Edits to a minibinder against a Janthinobacterium DUF4123 protein

The target was a DUF4123 domain-containing protein from Janthinobacterium.

Target sequence: MAEADAFPAALAVTVTQLLPVLGSSRAHPPFAVYQNGEALLIPTRTYYDREQLLTCTRLPGDAGVIALCLGSRHHDGHLREACLRQLLLQERAWTVPFVVHLCGEYVLQIVEVIGAALPAWNGEALARYLRENPAYVATLERRAVSYWNCYYRWRYPVWEDYPGRRTMAALRALQALTPR

Starting minibinder sequence: MKKTERDIIYEKYKSLINSSKTKEEALKYLKEAQEIIKNTDDPEIKALEHDIMNVYPNRLEELGYET

Predicted structure:
Amino acid sequence: MAEADAFPAALAVTVTQLLPVLGSSRAHPPFAVYQNGEALLIPTRTYYDREQLLTCTRLPGDAGVIALCLGSRHHDGHLREACLRQLLLQERAWTVPFVVHLCGEYVLQIVEVIGAALPAWNGEALARYLRENPAYVATLERRAVSYWNCYYRWRYPVWEDYPGRRTMAALRALQALTPR
Amino acid sequence: MKKTERDIIYEKYKSLINSSKTKEEALKYLKEAQEIIKNTDDPEIKALEHDIMNVYPNRLEELGYET
């Protein structure tokens, strides 16, 4: 699966130029979403070398942000968290699918970081993305329930106390908003 | 180099999970680690929850299971 398919067509040249520097990653089945009317196929996991990825995330402009997006799918959860924290410092519309996907994370600290940031982050682009992808938002909610049930009931016996529920509620609230 | 109790627990369960050959074996060690985390008041040991959740699902994926 070409990483260029994870981004709008306008970024294809930048992505293609970045990939040799970023190095190879094993293939992993993607998930499909829409972003501003374009169908994207985003890898569910990436396996880039840590140091090569980190070097690429420091590149200026769109190339660095593309590397952050691909790193947010990395198999190392600490790297996913580091990339997320950087993604939250900018508001390019095409980063929204990568940030929203992390609402369904099994690493709870990631879920909490997003939940705190969503109300003030990337507002118009986020709202459009959530309206374009109602089935995907429902999938994220099912994943949150599944991860609570599999991994966090020992700490949060009641679903209402699980931090992932609050993050999903925040996402749903943003999905429902109609500006006046 | 002095290891803390936190480091000893982390290295033990990381090793046990990463050496597990089946989902059942890895799950056994996850549950043991969670019980330690549940039963302590030490915030450094409580923080292992995050690190163990970086280890266990990656081992499941290596073994071919859904995370």

All structures described here were computed models of the binder on its target, and all binding outcomes were predicted from them, not measured.

The first edit, P57G in the binder's third helix, was predicted to be beneficial. The proline had rested against target Y106, which the glycine only grazed. Elsewhere, binder L27, K31 and Q34 picked up contacts with target Y151, C150 and W154, respectively, while a few others lapsed. Proline fits poorly within a helix, so its removal may have let the binder settle more comfortably. This variant became the current lead.

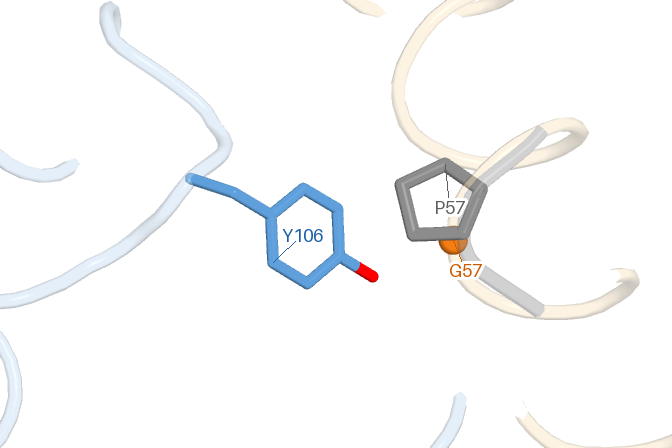
P57G beside target Y106, with the old side chain in gray, the new residue in orange and the target in blue. Dashes in these pictures mark polar contacts in a single prediction; the description keeps to bonds found in a majority of the models.

M53I, in the same helix, was neutral by the score. Methionine had reached target Y106, V107, Y151 and Y152, whereas the shorter, branched isoleucine reached only Y106 and Y151. New packing by binder I37 and N54 may have offset the loss. The methionine stayed.

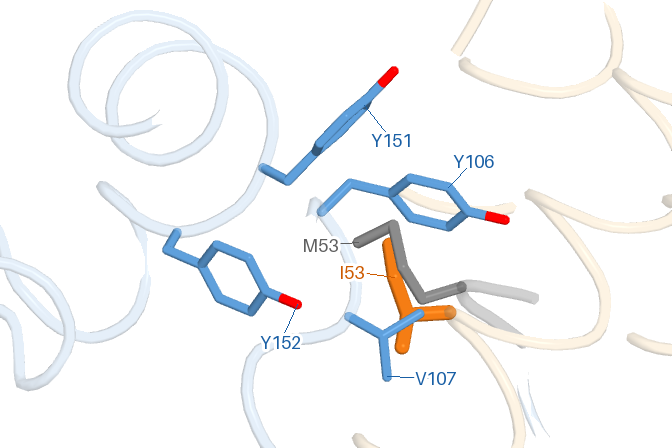
M53I with target Y106, V107, Y151 and Y152.

Shortening a side chain in the second helix, Q34N, left predicted affinity about the same. Asparagine still lay against target W154 but lost glutamine's hydrogen bonds to that residue and the Y151 backbone, suggesting that those bonds were dispensable. The edit was not kept.

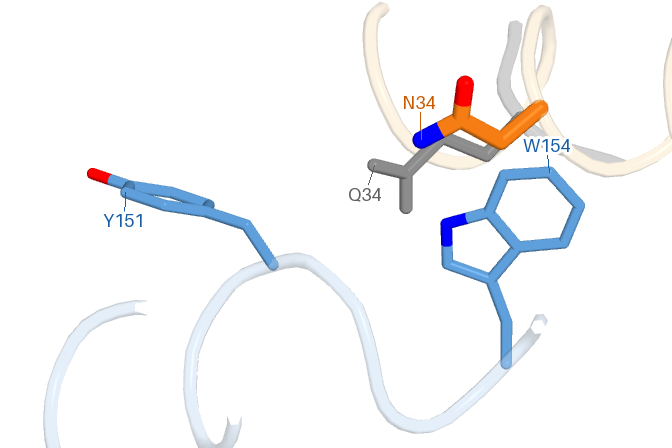
Q34N with target Y151 and W154.

The calculation favored H50Y, in the third helix. Like histidine, tyrosine sat against target H78, E81, V107 and Q109 and hydrogen-bonded to E81. It gave up a bond to Q109 but extended to target G77, touching it and bonding to its backbone. The longer aromatic side chain probably filled this partly polar site better. P57G/H50Y became the current lead.

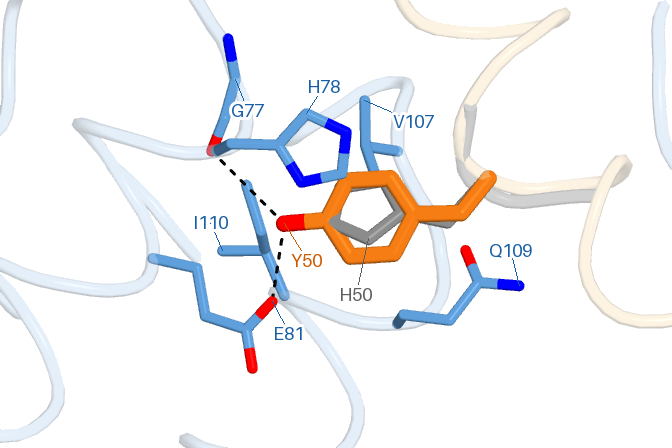
H50Y among target G77, H78, E81, V107, Q109 and I110.

Y56W/N58T, farther along that helix, was predicted to be strongly deleterious. Tryptophan stayed against target Y151 but lost the tyrosine's hydrogen bond to it, while threonine bonded to the backbone of target H75, which asparagine had only brushed. Binder L30 and M53 both lost their packing against Y151, and M53 also left target V107. The bulky indole may have crowded this cluster, although neither edit was tested alone. Both were discarded.

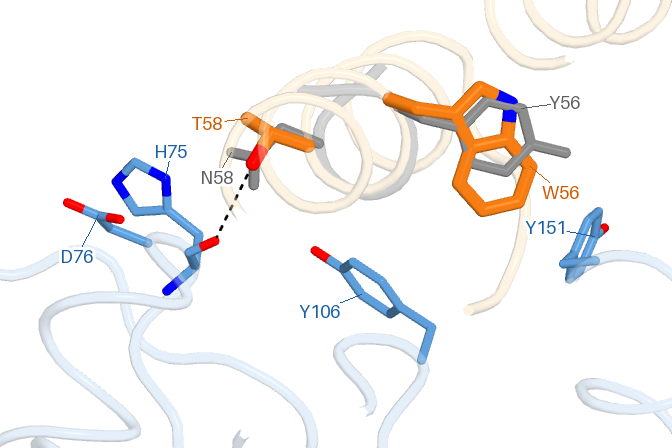
Y56W/N58T with target H75, D76, Y106 and Y151.

N54D/T67V was superior to the current lead by the score. In the third helix, aspartate kept asparagine's hydrogen bond to the target G77 backbone and added a salt bridge to R80, though a bond to target D76 gave way to a close approach of like charges. At the binder's C terminus, valine lost threonine's hydrogen bonds to target R45 and R143 but nestled among Y106, Y147 and Y151, its backbone bonding to Y151. Either the charge pair or the hydrophobic fit among the tyrosines could have driven the gain. Both edits were carried forward, making P57G/H50Y/N54D/T67V the current lead.

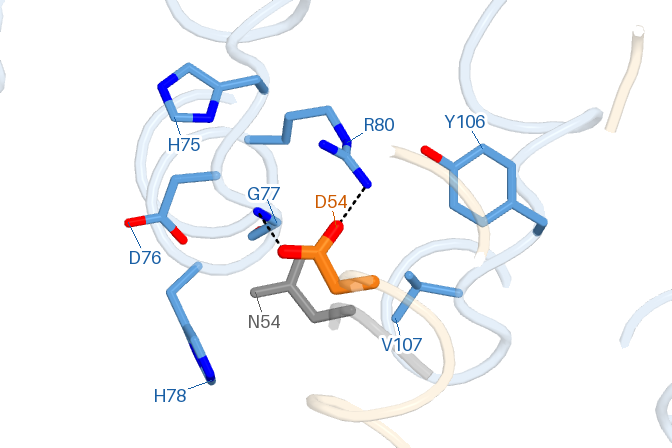
N54D with target H75, D76, G77, H78, R80, Y106 and V107.

With Y50I/D54E, predicted affinity was much lower. Isoleucine retained only the packing against target Q109 and could make none of tyrosine's side-chain hydrogen bonds. Glutamate lay against target G77 and V107, having lost the R80 salt bridge and the G77 backbone bond while remaining near the negative charge of D76. Both positions had shed polar partners, so either could have been responsible, and the lead stood.

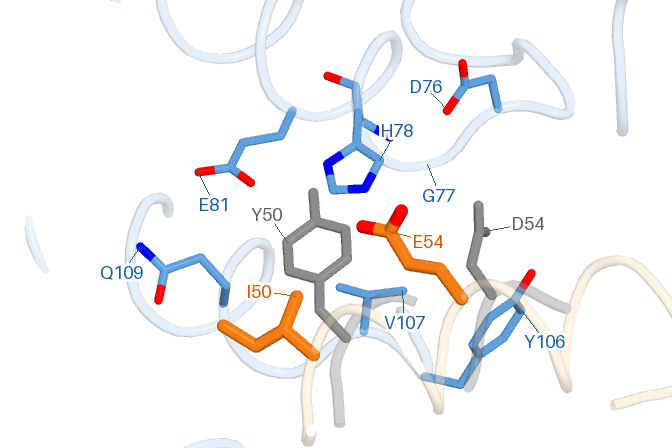
Y50I/D54E with target D76, G77, H78, E81, Y106, V107 and Q109.

D54P was disfavored by the calculation. Proline touched target H78 and V107 but offered nothing to replace aspartate's bonds to G77 and R80. The binder also shifted on the target, its Y50 leaving target G77 for L108 and E112. The missing polar contacts and the strain of a proline in the helix were both plausible causes. Aspartate was retained.

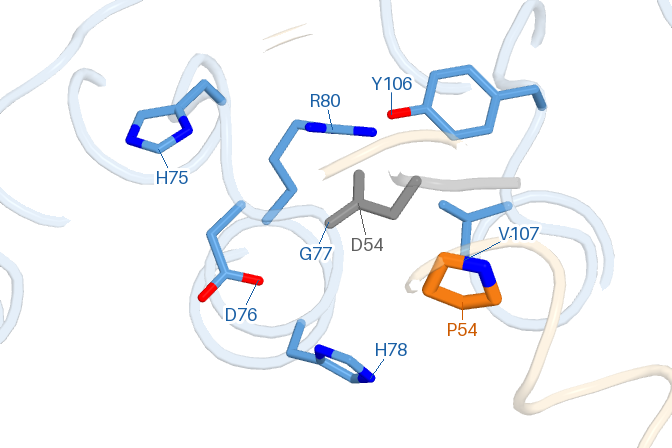
D54P with target H75, D76, G77, H78, R80, Y106 and V107.

The Y50E/M53F variant was far inferior by the score and was dropped. It could not be placed reliably on the target, so its contacts offered no explanation. On chemical grounds, glutamate might have been repelled by target E81, to which the tyrosine had bonded, and a rigid phenylalanine might have fitted poorly where flexible methionine had lain among the target's tyrosines.

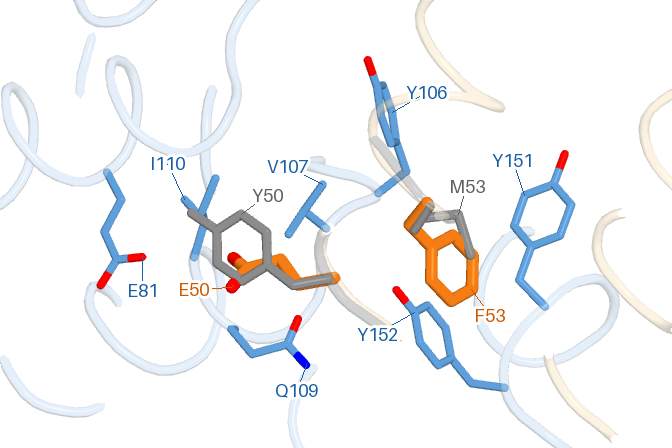
Y50E/M53F laid onto the earlier design's pose, with target E81, Y106, V107, Q109, I110, Y151 and Y152.

A33V, in the second helix, was predicted to be neutral. Neither alanine nor valine made a lasting contact with the target, so the added bulk apparently had little to act on there. The lead was unchanged.

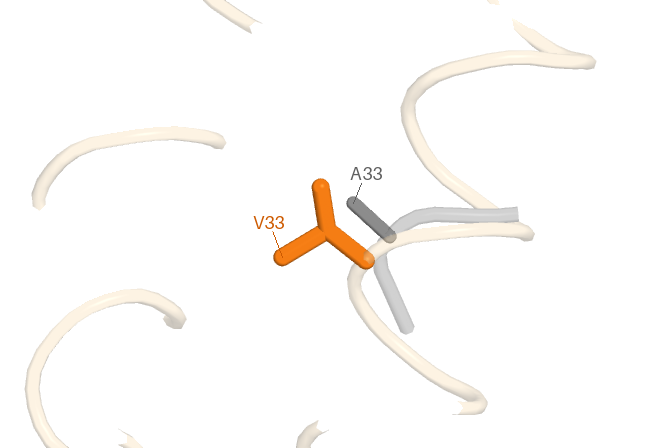
A33V, with no target residue near enough to be drawn.

Reversing a charge in the C-terminal loop, E66K, was neither favored nor disfavored by the calculation. Glutamate had only skimmed target R143, and lysine found no consistent partner, which suggested that this charge mattered little. The edit was not adopted.

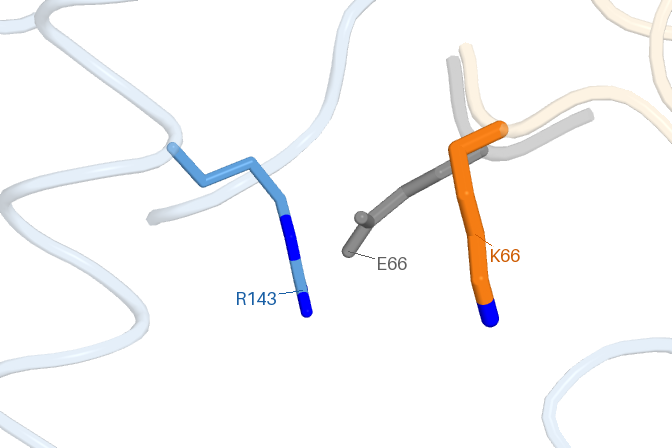
E66K near target R143.

Predicted affinity also held roughly level with E61W, in the third helix. Glutamate had formed a salt bridge with target R45; tryptophan kept the packing against R45 and spread onto H28 and T44. That broader contact, with a new salt bridge from binder E62 to target R26, may have balanced the lost charge pair. The lead kept its glutamate.

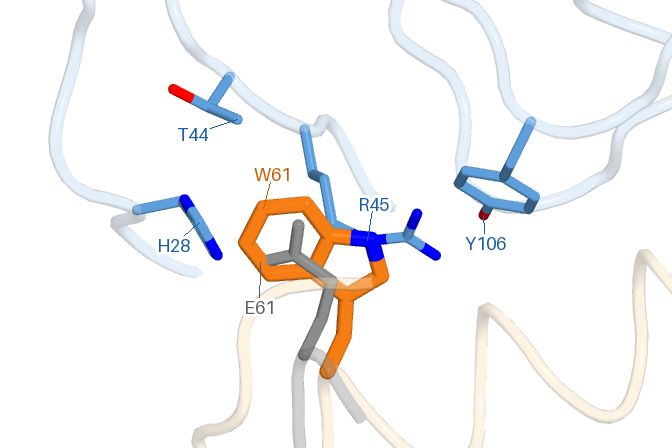
E61W with target H28, T44, R45 and Y106.

L27I, in the second helix, was on a par with the current lead by the score. Leucine had leaned on target Y151, and isoleucine made no persistent contact, so this piece of packing seemed to contribute little. The edit was set aside.

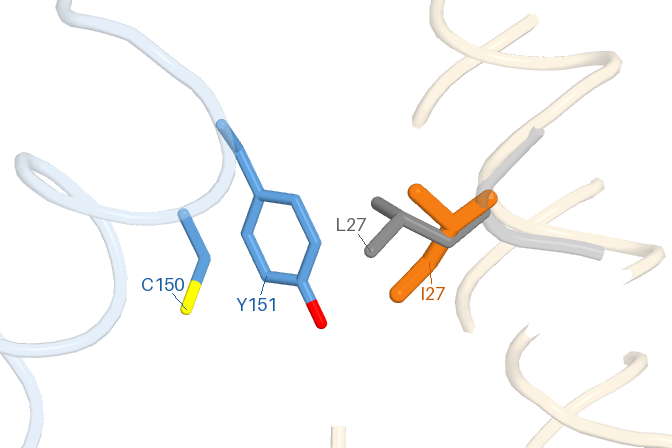
L27I near target C150 and Y151.

The calculation was indifferent to N58W. Tryptophan remained against target H75 but gave up asparagine's hydrogen bonds to R45 and the H75 backbone. New contacts from binder D54 to target V107 and from binder E62 to target R26 perhaps compensated. Asparagine stayed in the lead.

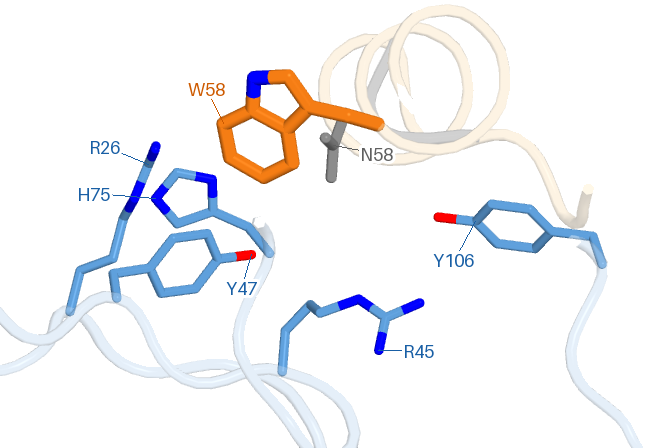
N58W with target R26, R45, Y47, H75 and Y106.

Y50M/E61R was strongly disfavored by the calculation and was not kept. Methionine still touched target G77, H78 and V107, but it lost tyrosine's hydrogen bonds to G77 and E81 and its reach to Q109 and I110. Arginine lay against target H28 and R45, putting a positive charge beside R45 where there had been a salt bridge. E61W had lost that bridge at no evident cost, so the missing tyrosine, the new repulsion or both were likelier causes.

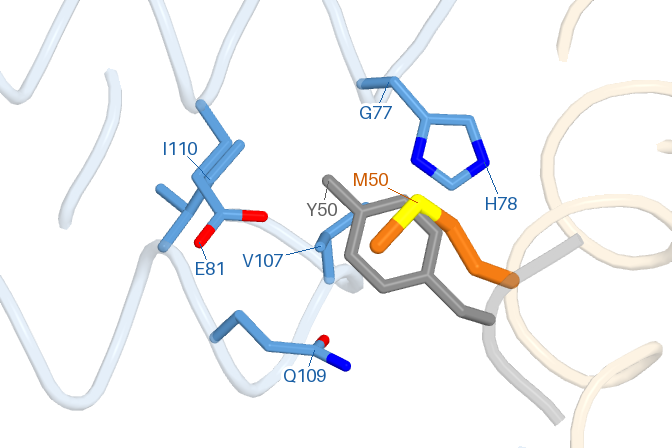
Y50M among target G77, H78, E81, V107, Q109 and I110.

The best design overall was P57G/H50Y/N54D/T67V, with a confidently modeled interface and a predicted affinity much higher than that of the starting binder.

Final sequence: MKKTERDIIYEKYKSLINSSKTKEEALKYLKEAQEIIKNTDDPEIKALEYDIMDVYGNRLEELGYEV

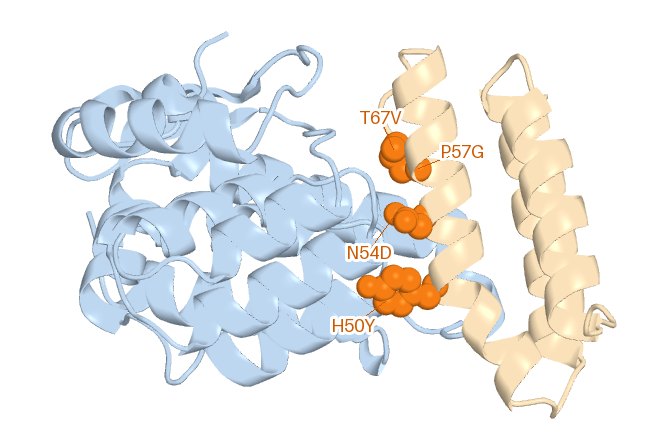
The whole final complex, with the target in pale blue, the binder in pale orange and the side chains that differ from the start as orange spheres.

Taken together, the predictions favored a binder whose third helix engaged the target's G77 to E81 stretch with well-matched polar groups. At binder position 50 they preferred tyrosine, which combined aromatic packing against target H78, V107 and Q109 with hydrogen bonds to G77 and E81. Histidine did less well, and every variant carrying isoleucine, glutamate or methionine there fared far worse, though each had a second edit. Aspartate at binder position 54, paired with target R80, was favored together with a small hydrophobic valine at 67 among the target's tyrosines. Glycine was preferred to proline at 57.

The other side of the modeled interface rested on target Y106, Y151 and W154, covered by binder L30, Q34, I37, M53, Y56 and their neighbors, with a salt bridge from binder E49 to target R155. An aliphatic side chain, methionine or isoleucine, suited position 53, and the single edits at binder positions 27, 33, 34, 58, 61 and 66 made little difference. The predictions argued against proline at 54 or 57 and against giving up the tyrosine at 50. On the weaker evidence of paired edits, they also counseled avoiding phenylalanine at 53, a longer acid at 54, tryptophan at 56 and a positive charge facing target R45.